Scientist: The target is a LexA DNA binding domain-containing protein from Alicyclobacillus: MANTLMYEAVAAKLRELYDTHQRPIGPTEIGLALGFDYQQASSRTSPMLKRLVAEGSAKRTPNGKYVPVQESEVTS

The starting binder is this nanobody: QVQLVESGGGLVQAGDSLRLACAASGITGDLNEMGWFRQAPGKEREYIARIIWESGSTYYADSVKGRYTISRDNAKNTAYLQMNSLKPEDTANYYCAAKVITLVGGRYIRSTYWGQGTQVTVSS

Predicted structure:
């Protein structure tokens, strides 16, 4: 349950920051926006970001930042 | 145009096994996952199983865990559902779904495609 809430929070924050800044977003930036301090921001968010990538909900750039994958309407 | 074609359905007796296949064609992006759903008359569509295409990781609904196995053949863009120890309550239309990620205008878009379904009927 707690991991599900954290997973969803990281996913939503990635989308929000991406929409705002129109650039790939790093784990530290996401963590700070979720309220983690600087020392913990990346370590708290990176596991969820890796999971997002594994499930196809995000793409990872070569420099370790993330871009959300946008869900489309169902196509036939 | 992405098309999903299910096959392998039929009429069987309780305790029997069936193997369903779903062949995907016309994919122009990255196949992300494939899965199976079912719908019995008068009921909502029920998730059954899914497989993450690149990793091969599998996931199952509790209702079928231990009796069904999802697998894939990467070269054929085909997913399989092995159904064992079938019960009359497994009677349903079985639908294949696939999620495909494409790059459109610089953005990654994940789209879901559905097959037409294949009927499985299990008599007692």
């Amino acid at each position: 349950m707690a991991n599900t809430l954290m997973y969803e929070a990281v996913a939503a924050k990635l989308r929000e920051l991406y929409d705002t800044h129109q650039r790939p977003i790093g784990p530290t930036e996401i963590g700070l926006a979720l309220g983690f301090d600087y020392q913990q921001a990346s370590s708290r968010t990176s596991p969820m970001l890796k999971r997002l990538v594994a499930e196809g909900s995000a793409k990872r750039t070569p420099n370790g930042k993330y871009v959300p994958v946008q869900e489309s309407e169902v196509t036939s | 145009q992405v098309q999903l074609v299910e096959s392998g359905g039929g009429l069987v007796q309780a305790g029997d096994s069936l193997r369903l296949a779903c062949a995907a064609s016309g994919i122009t992006g990255d196949l992300n996952e494939m899965g199976w759903f079912r719908q019995a008359p008068g009921k909502e569509r029920e998730y059954i199983a899914r497989i993450i295409w690149e990793s091969g990781s599998t996931y199952y609904a509790d209702s079928v865990k231990g009796r069904y196995t999802i697998s894939r053949d990467n070269a054929k863009n085909t997913a399989y559902l092995q159904m064992n120890s079938l019960k009359p309550e497994d009677t349903a239309n079985y639908y294949c779904a696939a999620k495909v990620i494409t790059l459109v205008g610089g953005r990654y878009i994940r789209s879901t495609y559905w097959g037409q379904g294949t009927q499985v009927t299990v008599s007692s």

Where do they meet?

Colleague: Every structure and binding effect here is a computational prediction, with no experimental measurement behind it. Numbering is sequential along each chain, not by an antibody scheme. The site spans the target's helical Ala54 and Glu55, Gly56, Lys59 on a strand, and the stretch from Val67 to Val74, with Tyr18 alongside.

The binder mostly uses CDR3. Its Ile101 and Tyr108 lie against target Lys59 and Val69, while its Arg110 forms a salt bridge with Glu71 and hydrogen bonds to Glu55, Gly56 and Ser57. Backbone hydrogen bonds join binder positions 108 and 110 to target Gln70 and Ser72. In CDR1, Asp30 pairs with target Lys59.

Scientist: In the binder, Ile109 to Asn with Arg110 to Met: good idea or bad idea?

Colleague: Bad idea; predicted binding drops, and the mutant has no reliable pose. Met cannot replace Arg's charge beside target Glu71, and Asn puts a polar group where Ile rests on Gln70 and Ser72. Either could be responsible.

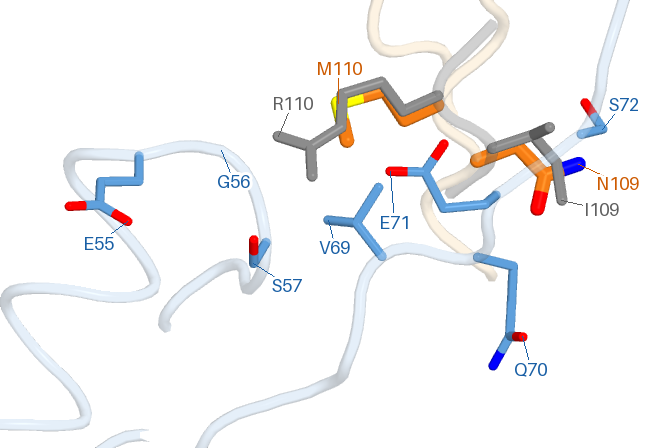
Ile109 to Asn and Arg110 to Met near target Glu55, Gln70, Glu71 and Ser72, with old side chains gray, new ones orange and target residues blue. Throughout, dashed lines are the polar contacts of just the one model drawn; some don't hold up in repeat predictions, and the text doesn't count them.

Scientist: What would you anticipate from Ile52 to Arg, Tyr108 to Thr and Thr112 to Ser?

Colleague: A predicted decline, again without a trustworthy pose. Ile52 and Thr112 only graze the target, so I suspect Tyr108: Thr is too short to cover target Lys59 and Val69 as the ring does.

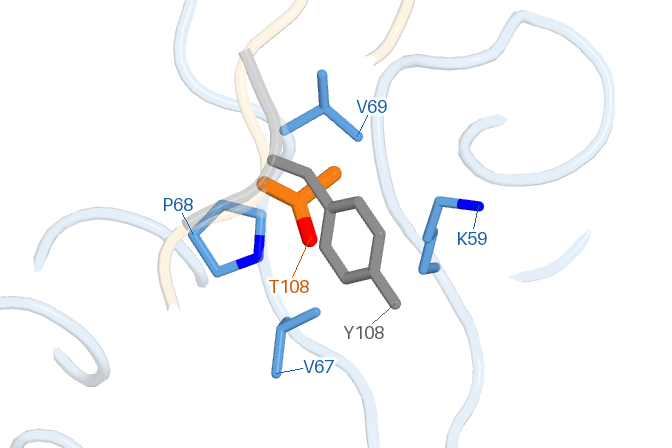
Tyr108 to Thr beside target Lys59, Val67 and Val69.

Scientist: Can I order Glu54 to Asp without worrying about losing binding?

Colleague: Yes, binding is expected to hold steady. This CDR2 change keeps the charge, and neither side chain makes lasting contact with the target.

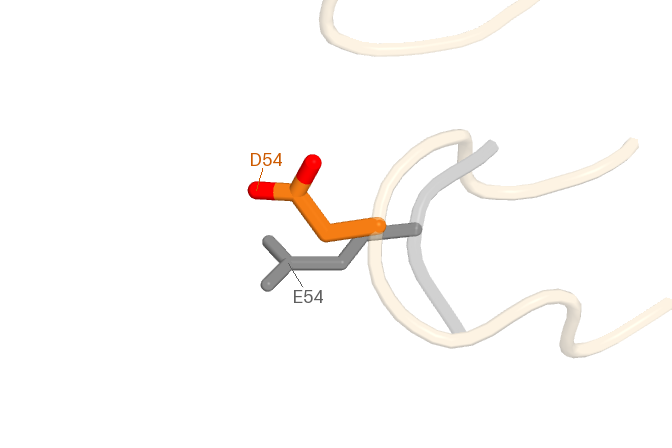
Glu54 to Asp, with no target residue near enough to draw.

Scientist: Is Ile109 to Val with Tyr113 to Arg a good idea?

Colleague: Neither good nor bad; predicted binding holds. Val, also branched and nonpolar, preserves the packing on target Gln70 and Ser72. Position 113 just brushes target Ser76 either way.

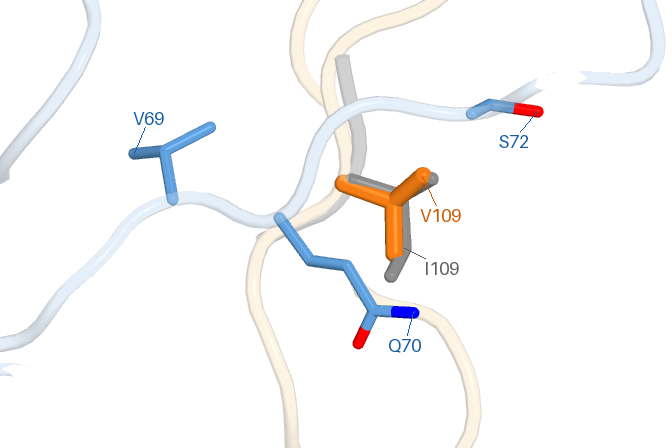
Ile109 to Val beside target Val69, Gln70 and Ser72.

Scientist: What do you expect from Asn32 to Asp, Thr112 to Ile and Tyr113 to Arg?

Colleague: Weaker predicted binding, with no dependable pose. All three original residues touch the target only lightly. Arg113 is tolerated in the previous mutant, which points toward the other two. Asp32 might be repelled by nearby target Glu55.

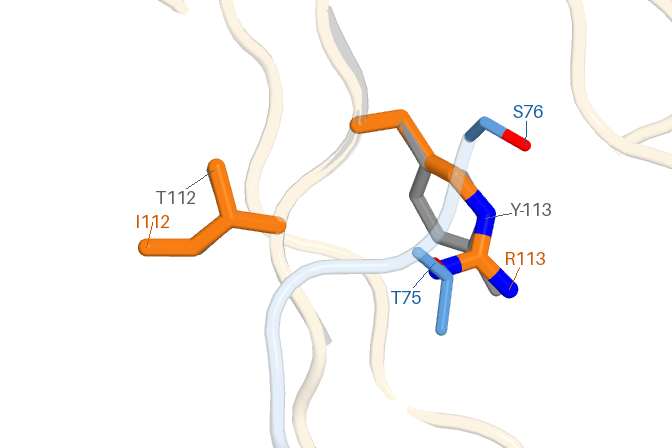
Thr112 to Ile and Tyr113 to Arg, overlaid on the current lead's pose near target Thr75 and Ser76.

Scientist: Is it safe to order Glu54 to Asp with Arg110 to Lys?

Colleague: Yes, computed binding stays about level. Asp54 remains out of contact. Lys110 loses the hydrogen bond to target Ser57 but keeps the Glu71 salt bridge and the bonds to the Glu55 and Gly56 backbone, so it seems to cover most of Arg's role.

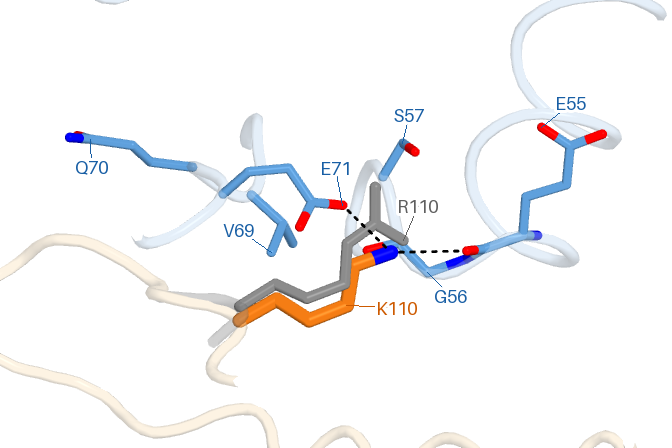
Arg110 to Lys among target Glu55, Gly56, Ser57 and Glu71.

Scientist: Ser55 to Asp: good idea or bad?

Colleague: Good idea; predicted affinity rises, and this becomes the current lead. Neither residue holds a steady contact from this CDR2 position, so the cause is unclear. Elsewhere, binder Arg50 gains a hydrogen bond to the target's Ala54 backbone and binder Gly106 gains one to Tyr18, while a few CDR3 contacts with Gly56 and Lys59 fade.

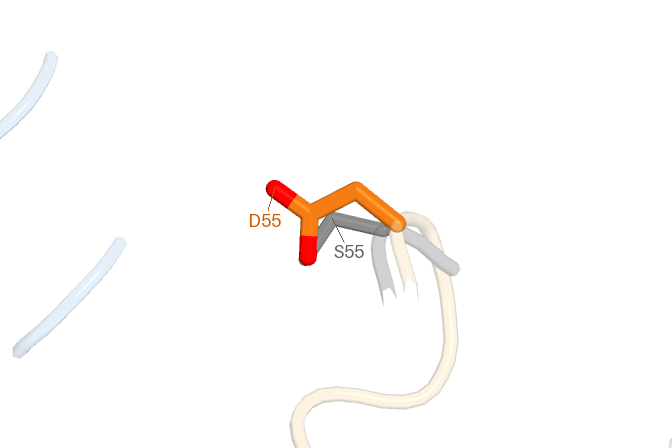
Ser55 to Asp, with the old binder laid onto the new pose and no target residue near enough to draw.

Scientist: What would happen with Ile52 to Arg, Arg110 to Ser and Ser111 to Tyr?

Colleague: A large predicted decline. Arg52 gains contacts with target Ala54 and Glu55, and position 111 shifts from target Val74 to Ser72. Ser110 keeps the backbone hydrogen bonds but loses the Glu71 salt bridge, suggesting that backbone pairing alone is not enough.

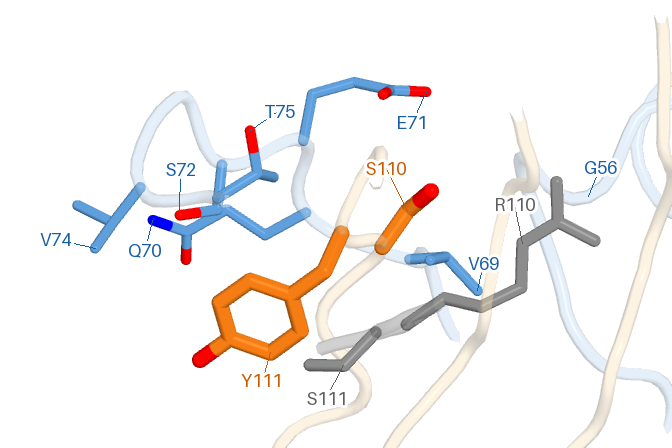
Arg110 to Ser and Ser111 to Tyr near target Glu71, Ser72 and Val74.

Scientist: Can I order Glu54 to Asp, Tyr59 to Trp and Ile109 to Asn without losing binding?

Colleague: No, predicted binding falls sharply. Asp54 and Trp59 give up faint contacts with target Arg60 and Ala54. Asn109 trades packing on Gln70 for a hydrogen bond to Ser72, and binder Lys99 loses its salt bridge with Glu71. Both Asn109 mutants fare poorly, hinting at a nonpolar preference, though neither isolates it.

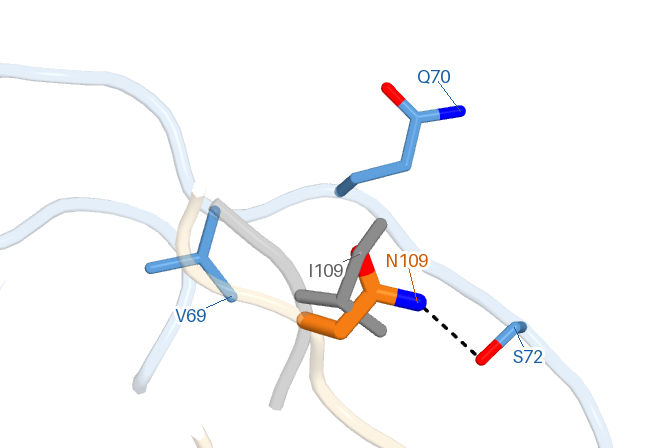
Ile109 to Asn beside target Val69, Gln70 and Ser72.

Scientist: Would Leu103 to Phe with Arg110 to Lys be a good idea?

Colleague: A bad one; modelled binding drops. Position 103 stays clear of the target, and Lys110 still pairs with Glu71, although binder Lys99 no longer does. Lys110 is tolerated in the earlier mutant, so Phe103 may disturb the loop, but the contacts don't settle it.

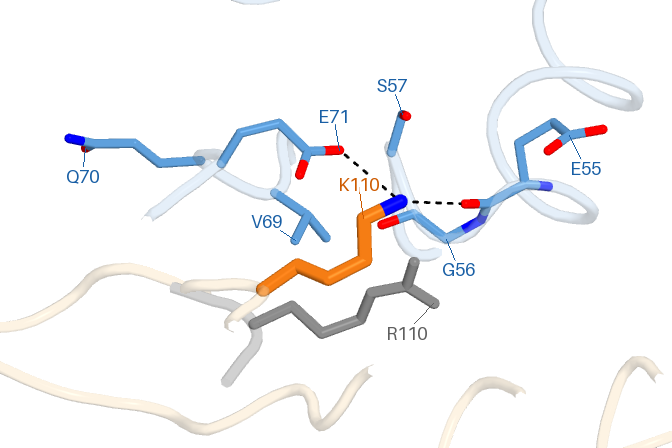
Arg110 to Lys near target Glu55, Gly56 and Glu71.

Scientist: What outcome do you foresee for Arg107 to Gly, Tyr108 to Arg and Arg110 to Gln?

Colleague: A steep predicted decline, with no credible pose. In the current lead, the two arginines pair with target Asp19 and Glu71, and Tyr108 nestles against Tyr18, Val67 and Val69. The mutant removes both of those charges and offers a charged side chain to a largely nonpolar patch.

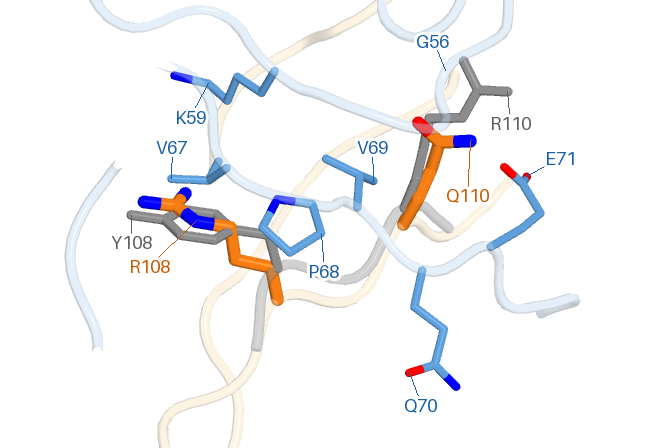
Tyr108 to Arg and Arg110 to Gln, overlaid on the current lead's pose near target Val67, Val69 and Glu71.

Scientist: Could I safely order Ile101 to Leu with Tyr108 to Phe?

Colleague: No, binding is predicted to weaken. Leu101 only skims target Lys59 and Val69, where Ile sits snugly. Phe108 keeps Val69 and picks up Lys59 but loses Tyr18 and Val67. The binder's Asp30 and Lys99 salt bridges also go. Exact shape seems to matter here, even between similar residues.

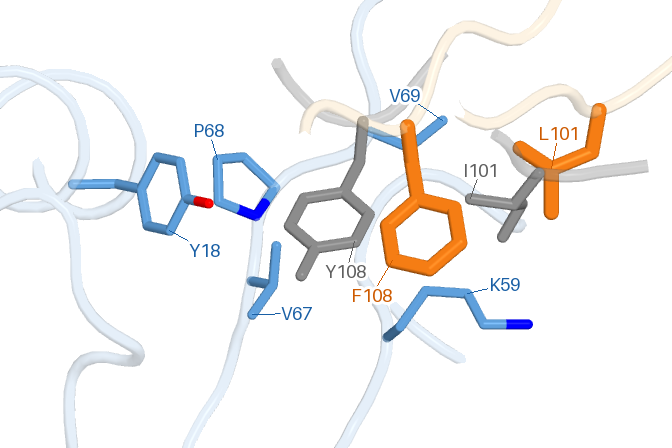
Ile101 to Leu and Tyr108 to Phe beside target Tyr18, Lys59, Val67 and Val69.

Scientist: Leu103 to Phe, Arg110 to Tyr and Ser111 to Asn: good or bad?

Colleague: Bad; predicted binding drops heavily, and the pose is uncertain. Leu103 has no stable contact to lose, and Ser111 rests on target Val74. Tyr110 cannot form the Glu71 salt bridge, a plausible cause, though the other changes may contribute.

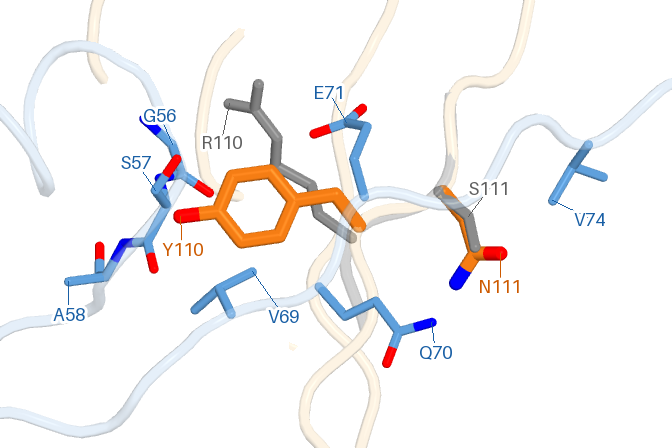
Arg110 to Tyr and Ser111 to Asn, overlaid on the current lead's pose near target Gly56, Glu71 and Val74.

Scientist: What would you anticipate from Tyr59 to Phe with Ser111 to Lys?

Colleague: Essentially no change in predicted binding. Phe59 loses only a glancing contact with target Ala54, and Lys111 leans on Ser72 instead of Val74. Both positions seem to have some latitude.

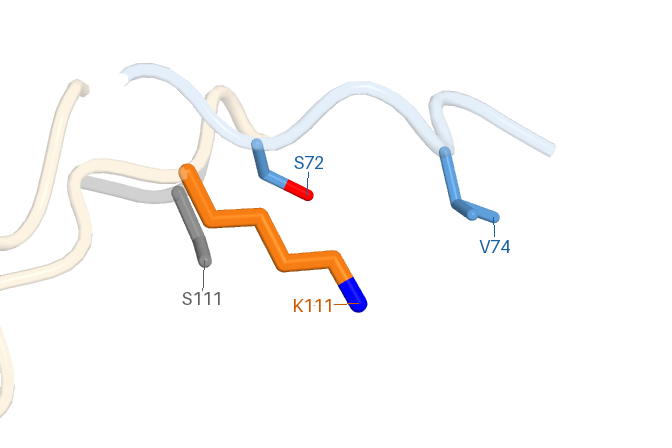
Ser111 to Lys beside target Ser72 and Val74.

Scientist: Can I order Ile52 to Leu, Val100 to Ile and Arg110 to Lys without worry?

Colleague: Yes, binding is expected to improve, and all three carry into the new current lead. Leu52 settles against target Ala54 and Glu55, where Ile only grazes Ala54. Ile100 makes no steady contact, and Lys110 keeps the Glu71 salt bridge while bonding to the Glu55 and Gly56 backbone. Binder Asn32 now hydrogen bonds to Ala54, and binder Arg50 pairs with Glu55, though binder Glu33 brings a like charge close. Better packing on this helix may explain the gain, but no change is isolated.

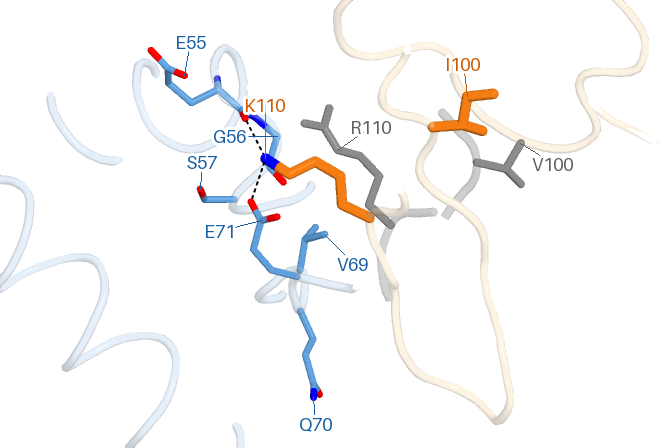
Val100 to Ile and Arg110 to Lys, with target Glu55, Gly56 and Glu71.

Scientist: Trp53 to Thr with Lys110 to Arg: good idea or bad?

Colleague: Good idea; predicted affinity rises, and both changes are kept. Position 53, in CDR2, has no lasting target contact either way. Arg110 retains the salt bridge and adds packing on target Glu71, but drops the hydrogen bond to Gly56. Arg and Lys compare inconsistently across the mutants, so Arg cannot take the credit alone.

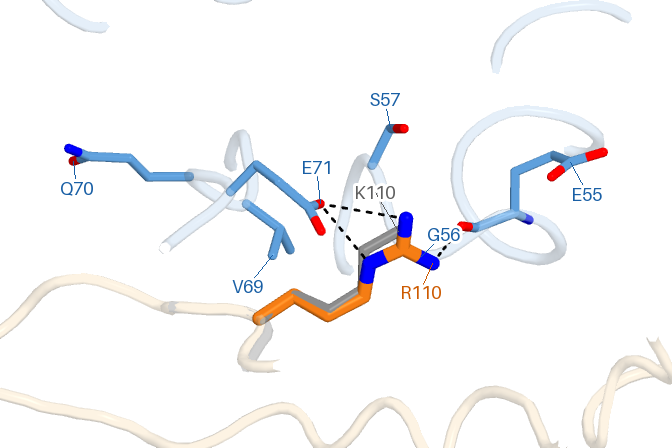
Lys110 to Arg among target Glu55, Gly56 and Glu71.

Scientist: Which design is best overall?

Colleague: That one: QVQLVESGGGLVQAGDSLRLACAASGITGDLNEMGWFRQAPGKEREYIARILTEDGSTYYADSVKGRYTISRDNAKNTAYLQMNSLKPEDTANYYCAAKIITLVGGRYIRSTYWGQGTQVTVSS

It differs from the start by Ile52 to Leu, Trp53 to Thr, Ser55 to Asp and Val100 to Ile. Its predicted binding is far better, though the modelled interface is only moderately certain. Binder Asp55 now forms a salt bridge with target Arg51, which binder Tyr59 also hydrogen bonds.

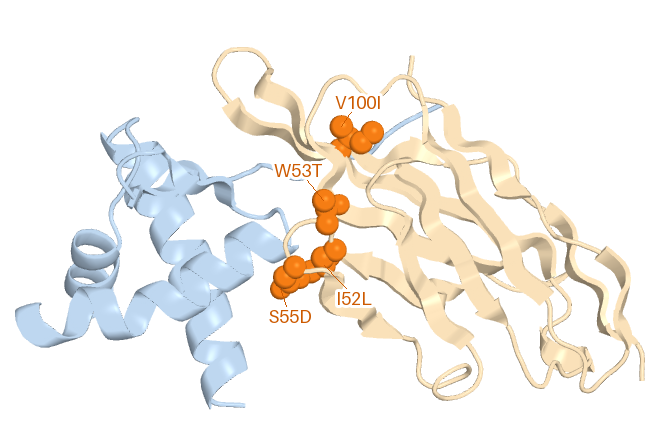
The whole final complex, target pale blue and binder pale orange, with side chains that differ from the start as orange spheres.

Scientist: So what does this target want from a binder?

Colleague: The predictions favor a CDR3 that pairs its backbone with target Gln70 and Ser72, with Arg or Lys at 110 facing Glu71. They favor Ile101 and Tyr108 over the target's Lys59 and Val69, and Ile or Val at 109 against Gln70. On the helix, the best design places Leu52 against target Ala54 and Glu55. Complementary charges surround this core: binder Asp30, Arg50, Asp55, Lys99 and Arg107 meet target Lys59, Glu55, Arg51, Glu71 and Asp19, respectively.

Avoid an uncharged residue at 110, Asn at 109, and replacing Ile101 or Tyr108. Every such mutant has weaker predicted binding, though each also carries other changes.